Shaping a minibinder against a CBS domain protein

A surface that mixes hydrocarbon with charge poses an awkward chemical problem: a binder must cover the oily groups without stranding the polar ones away from water. The site considered here, on a CBS domain protein from Amycolatopsis, is such a surface, with leucines, valines and aromatic rings lying among acidic and basic side chains on helices and loops.

Target sequence: MLVKDIAVNVPTVTVADPVAKAVRVMAVARLPGLIVVDNHGRPRIVLPGTQVLRLAVPGSYQEDPALARAVDEDHADRFWQELGDLTVGDCLPRQPVKPVTVPESATLLEAAALMARLHSPLLAVVVRDGTLSGAITLERLLTSLALAGFGD

Starting minibinder, 79 residues: SENAAMLEILRQGFLKFKPQYEAKIADLRRKVRNSEDGKTRADYRWDLFAAEHFFRLFLSWHEMGVEATRKRMREEAAQ

Folding the sequences together gives this model.
Amino acid sequence: MLVKDIAVNVPTVTVADPVAKAVRVMAVARLPGLIVVDNHGRPRIVLPGTQVLRLAVPGSYQEDPALARAVDEDHADRFWQELGDLTVGDCLPRQPVKPVTVPESATLLEAAALMARLHSPLLAVVVRDGTLSGAITLERLLTSLALAGFGD
Amino acid sequence: SENAAMLEILRQGFLKFKPQYEAKIADLRRKVRNSEDGKTRADYRWDLFAAEHFFRLFLSWHEMGVEATRKRMREEAAQ
């Protein structure tokens, strides 16, 4: 079984997209992270969902989360409004980070080794010219490996 | 009460963190102003933009916490 057999279509974002859109995409699609693509559809970076949260939560509240206990669920919509015009590009690290990708022809164990090494909940699946063709989540990978072991 | 204690926690957090945000922003503004190298100045401008954004979020989250806590205190008093 190859990566292309279990890869799924995922929505993506670009560096120009608002962070609020990136959060909506991840929540609606129930993704553990996001794939940021360039204008040619090539993956630039895979952002774990926790890295998206780090951009939207004040550092002081990350240091002392008990302060957030006072804020109730009725204020959740202000969370998104306060992100304003912040873009995905504004939140990327200043140092370039190579994207975490696998070819469609990779084996499931090859993908598992990459996820384990890189601590990434998501891998971008690419075709020969480097454009995105899909993604593999950790959940889908583990499910596929478990079923192969039970289903001999 | 738990809400009165929460207001005090929020006040202490505001007193602790507001000066830290302001000092960081003032320091970054000085670094942008004093940078001789365009690449270094651009790096500081990026850091300054992020620091100003997170200060705005901090102020908003504090206001929301105070508003929610005061609402709960009014509801308790009305029971």

All structures and binding effects described here are computed, and none has been measured. Each mutant is built on the running best and compared with it. At first that is the starting design, which has no reliable placement on the target, so its contacts cannot be assigned.

The first mutant, T69I, trades a hydroxyl for hydrocarbon in the binder's second helix. It is predicted to bind about as well as the start and is not kept. Its placement remains uncertain.

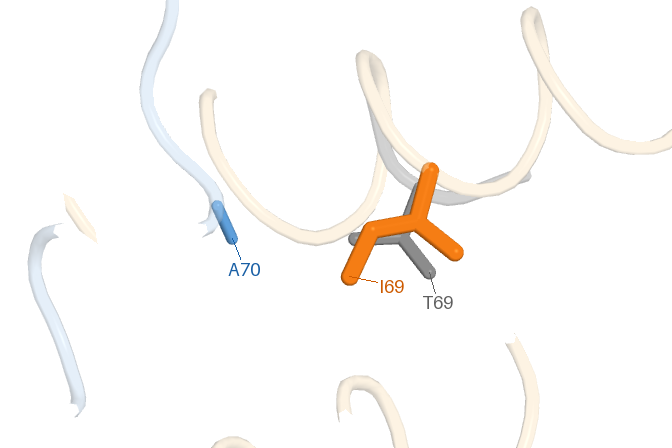
T69I is shown with target Ala70, with the old side chain in gray, the new one in orange and target residues in blue. Only one of the repeated predictions is pictured each time, with dashes for its possible hydrogen bonds; only those that persist from model to model count as bonds in the text.

R72E reverses a charge farther along the same helix. It is expected to reduce affinity, so the arginine stays. The site's acidic groups may repel a glutamate, though no dependable contacts confirm this.

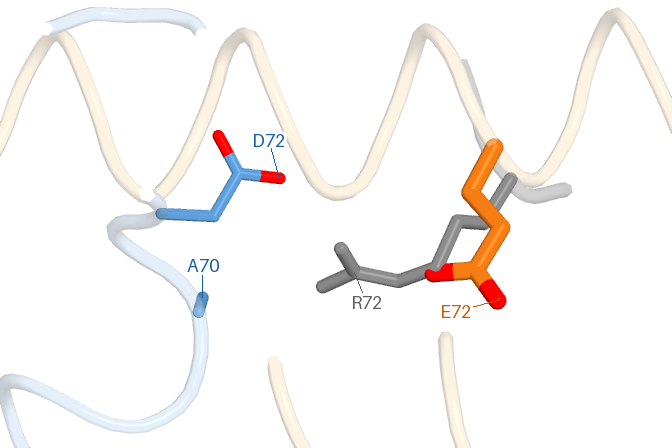
R72E is shown with target Ala70 and Asp72.

L10V+S60E shortens a hydrophobic side chain in the first helix and adds an acid to the second. The pair is computed to be unfavorable and is dropped. Either replacement could be responsible.

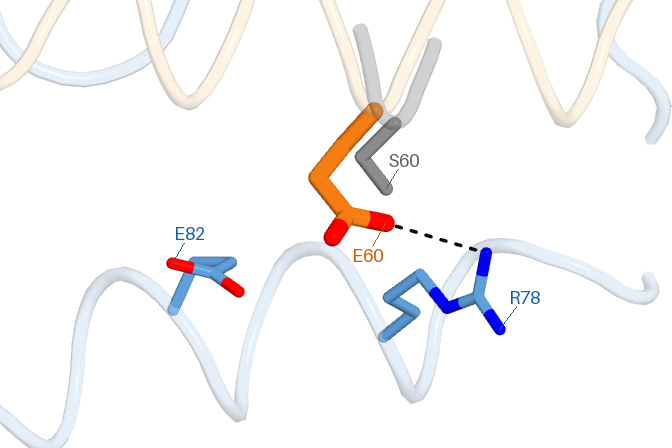
S60E is shown with target Arg78 and Glu82.

M6R+F58A puts a charge in the first helix and removes an aromatic ring from the second. This mutant is predicted to bind worse. Both replacements sacrifice hydrophobic surface, a plausible cost that cannot be divided between them.

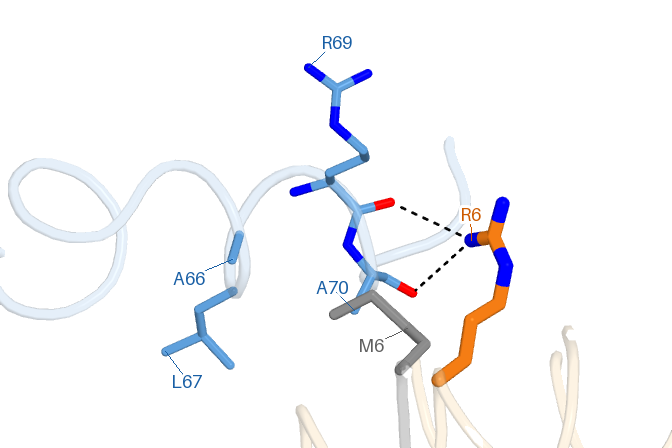
M6R is shown with target Ala66, Leu67, Arg69 and Ala70.

H53G removes a side chain from the middle of the second helix. It is expected to hurt. Glycine makes a backbone more flexible, so the loss could reflect a weaker helix as well as the missing ring.

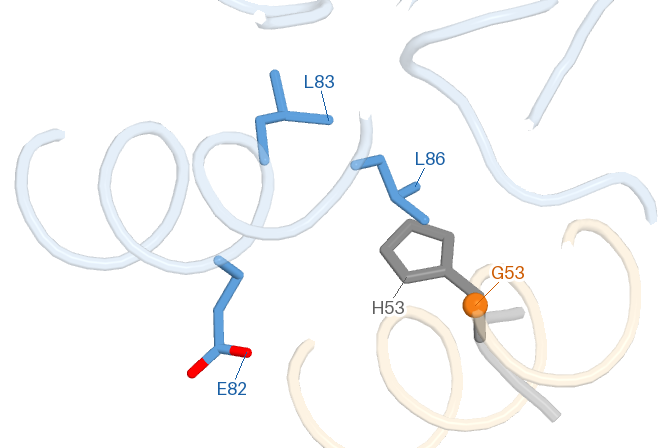
H53G is shown with target Glu82, Leu83 and Leu86.

F17E exchanges a ring in the first helix for a carboxylate. Predicted binding is essentially unchanged, and the start remains the running best. The glutamate forms a modelled hydrogen bond to target Ser60, a reminder that a new contact need not bring a net gain.

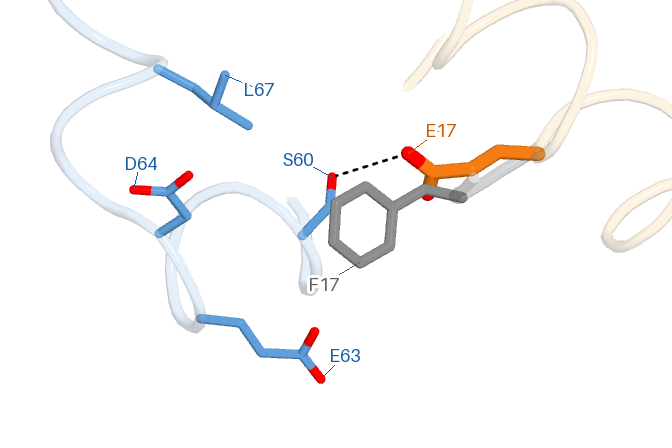
F17E is shown with target Ser60, Glu63, Asp64 and Leu67.

F58N puts a small amide in place of a phenylalanine in the second helix. It is computed to be unfavorable. No contacts explain this, but asparagine is both more polar and a poorer helix former.

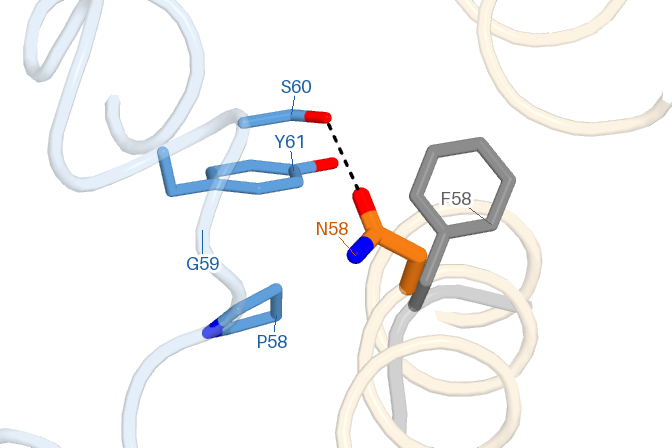
F58N is shown with target Pro58, Gly59, Ser60 and Tyr61.

D43Q+M64S neutralizes an acid and shortens a methionine to serine, both in the second helix. Together they are expected to reduce affinity, and neither is kept. This mutant alone cannot separate their effects.

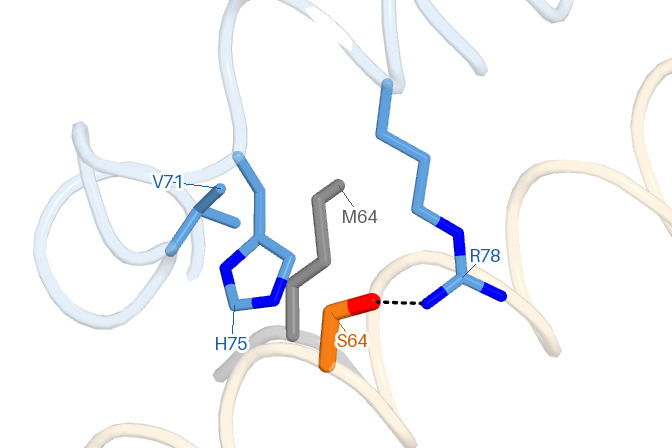
M64S, from D43Q+M64S, is shown with target Val71, His75 and Arg78.

S60P places proline within the second helix. The mutant is predicted to bind worse. Proline lacks the backbone amide hydrogen that a helix uses for bonding, so distortion is a likely cause.

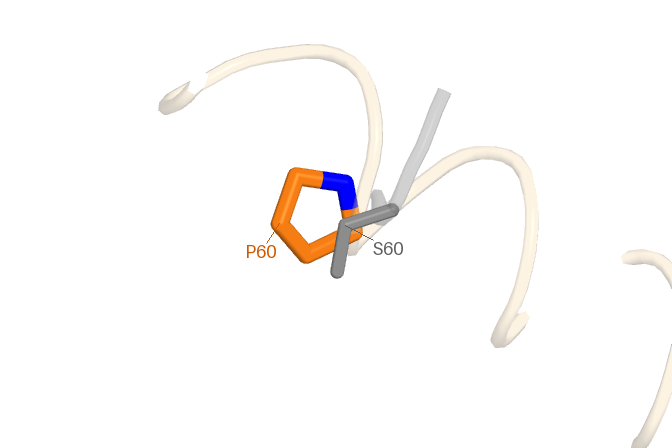
S60P is shown with the old binder laid onto the new pose and no target residue near enough to draw.

Next, M64S is made alone. It is expected to hurt, so it could account for the earlier loss alongside D43Q. The placement is still unresolved, but the result suggests that methionine supplies useful nonpolar bulk.

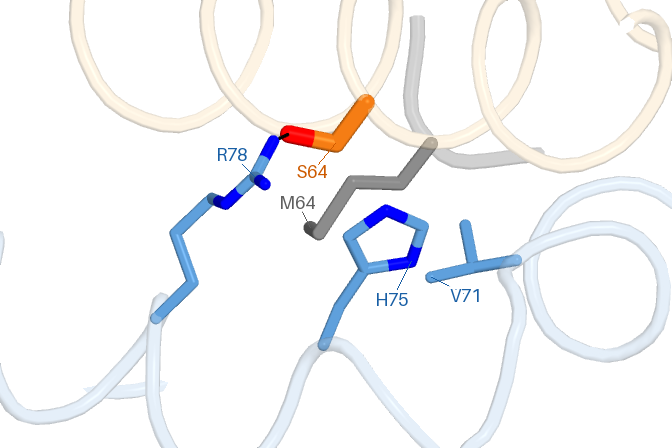
M64S is shown with target Val71, His75 and Arg78.

D43S+A68K removes an acid from the second helix and adds a long basic side chain farther along it. The combination is computed to be unfavorable, leaving the start in place. The more positive charge or the lysine's size could matter, and no contacts settle the question.

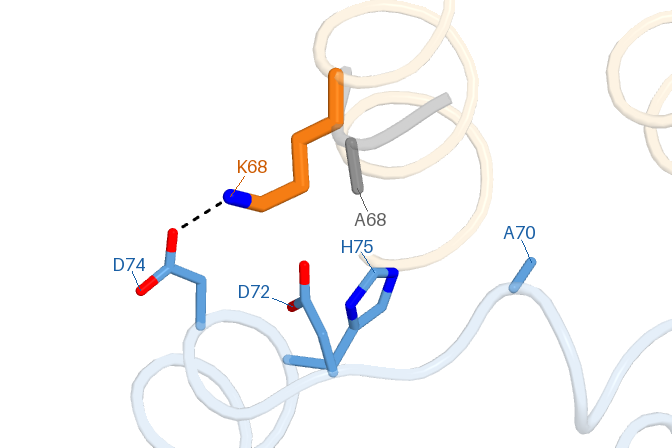
A68K is shown with target Ala70, Asp72, Asp74 and His75.

A68S adds a hydroxyl to that same alanine, whose partners are unknown. It is expected to enhance affinity and becomes the running best. The binder now has a defined placement, in which its Ser68 rests against target Val71 and Asp72 and hydrogen bonds to His75 and to both the backbone and side chain of Asp72. Serine probably suits this loop because it reaches polar partners while taking little room.

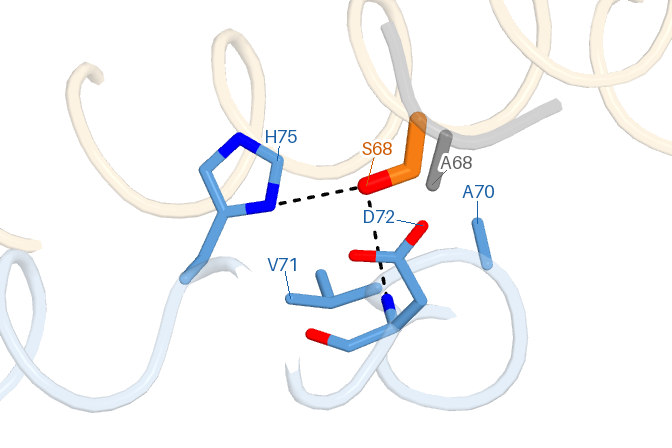
A68S is shown with target Ala70, Val71, Asp72 and His75.

A50H+F58M changes two lightly engaged positions in the second helix: the alanine grazes target Asp90, and the phenylalanine skims target Pro58, Ser60 and Tyr61. The mutant is predicted to bind far better, and both replacements are carried forward. Binder His50 hydrogen bonds to the backbone of target Asp90, while binder Met58 keeps the same faint contacts. Elsewhere, binder Trp46 settles against target Asp90 and binder Phe54 against target Arg54, although binder Asp47 loses its salt bridge to target Arg94. The histidine's bond is a tempting explanation, but neither replacement is tested alone.

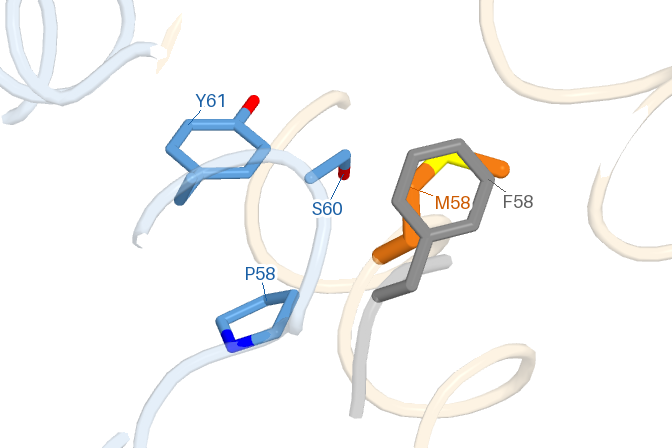
F58M is shown with target Pro58, Ser60 and Tyr61.

F17Q+M64L alters both helices. Binder Phe17 lies against target Ser60, Glu63, Asp64 and Leu67, and binder Met64 against target Val71, His75 and Arg78. The pair is expected to reduce affinity and is dropped. Of those target partners, the glutamine retains only Ser60, with a hydrogen bond, and the leucine loses Arg78. Binder Met6 also leaves target Arg69, and binder Tyr21 loses its bond to the target's Gly59 backbone and its packing against Ser60. Thinner packing seems to outweigh the return of the salt bridge from binder Asp47 to target Arg94.

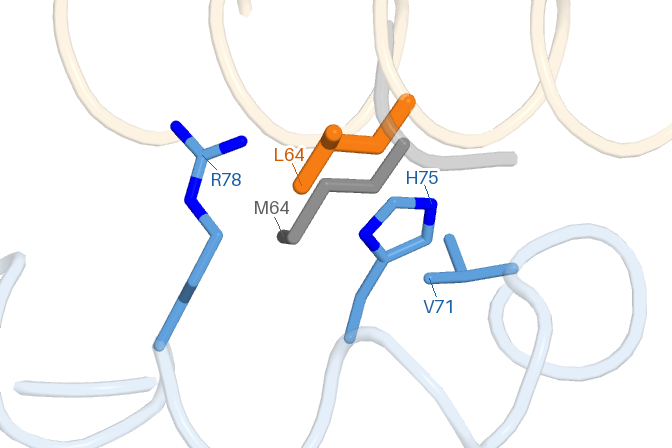
M64L is shown with target Val71, His75 and Arg78.

F54D substitutes a short acid for a second-helix ring that touches target Arg54, Leu55 and Pro58. It is computed to be favorable and joins the running best. The aspartate stays against target Pro58 and hydrogen bonds to the backbone of target Gly59. Binder Asp47 regains its salt bridge to target Arg94, and binder Ser60 gains a hydrogen bond to target Arg78. A carboxylate can accept a bond from a backbone amide, which may be worth more here than the ring's broader contact.

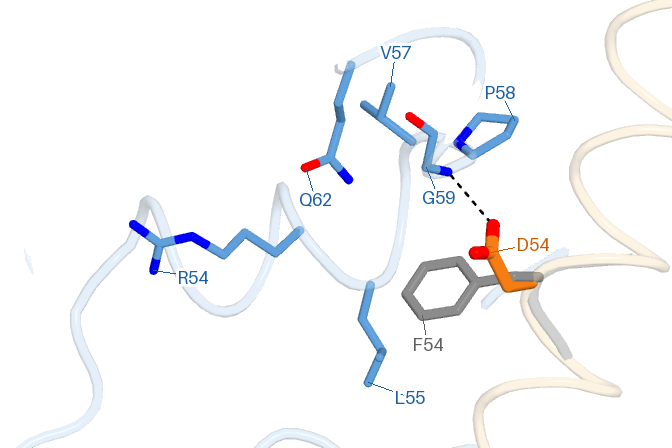
F54D is shown with target Arg54, Leu55, Val57, Pro58, Gly59 and Gln62.

H50N exchanges the histidine bonded to the target's Asp90 backbone for a smaller polar residue. It is predicted to bind worse, so histidine stays. The asparagine merely brushes target Leu55, and the bond from binder Ser60 to target Arg78 also disappears. Polarity alone appears insufficient without histidine's reach and geometry.

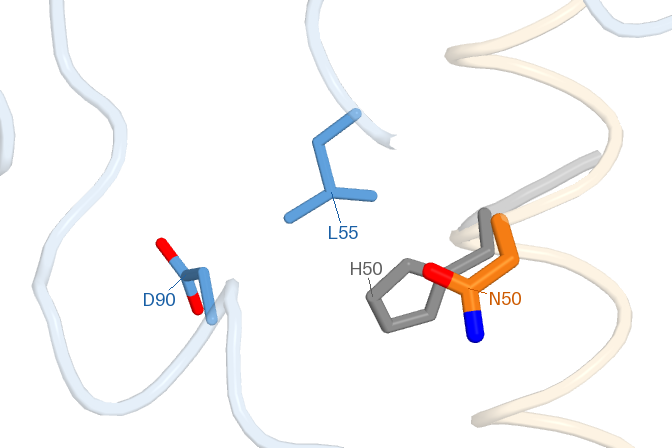
H50N is shown with target Leu55 and Asp90.

M6L puts a branched side chain in the first helix, where methionine touches target Arg69 and Ala70. It is expected neither to help nor to hurt and is not kept. The leucine retains only target Arg69, and binder Ser60 again loses its bond to target Arg78, suggesting that these lost contacts matter little by themselves.

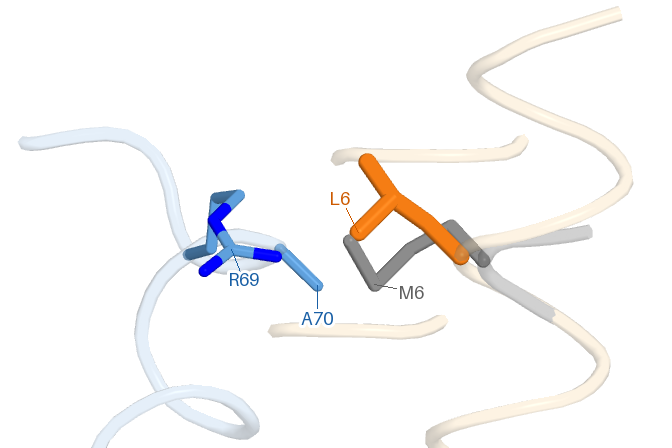
M6L is shown with target Arg69 and Ala70.

The best design overall is A50H+F54D+F58M+A68S. It is predicted to bind far better than the start, and its interface is modelled with confidence.

Final sequence: SENAAMLEILRQGFLKFKPQYEAKIADLRRKVRNSEDGKTRADYRWDLFHAEHDFRLMLSWHEMGVESTRKRMREEAAQ

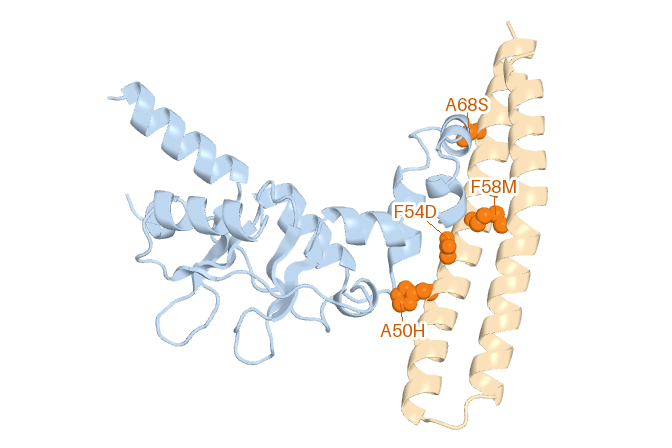
The whole final complex is shown with the target in pale blue, the binder in pale orange and side chains that differ from the start as orange spheres.

Against this target, the predictions favor polar side chains that can reach its backbone. On the binder's second helix, that means histidine at 50 for target Asp90, aspartate at 54 for target Gly59, and serine at 68 for target Asp72.

Around those bonds, the models favor large side chains for packing. Binder Phe17 and Tyr21 cover the region around target Ser60, binder Leu57 and Trp61 meet target Val57 and Pro58, binder Trp46, Phe49 and His53 line the patch of target Leu86 and Asp90, and binder Met64 lies along target His75 and Arg78. Complementary charges complete the interface: binder Asp47 pairs with target Arg94, binder Glu63 and Glu67 with target Arg78, and binder Lys71 and Arg72 with target Asp74 and Asp72, respectively. Many of these positions are never varied, so their roles rest on the modelled structure alone.

The predictions disfavor glycine at binder position 53, proline at 60, asparagine at 50 or 58, serine at 64 and glutamate at 72. Overall, they favor an intact second helix that keeps its broad packing, matches the target's charges and places hydrogen-bonding groups within reach of the target's backbone.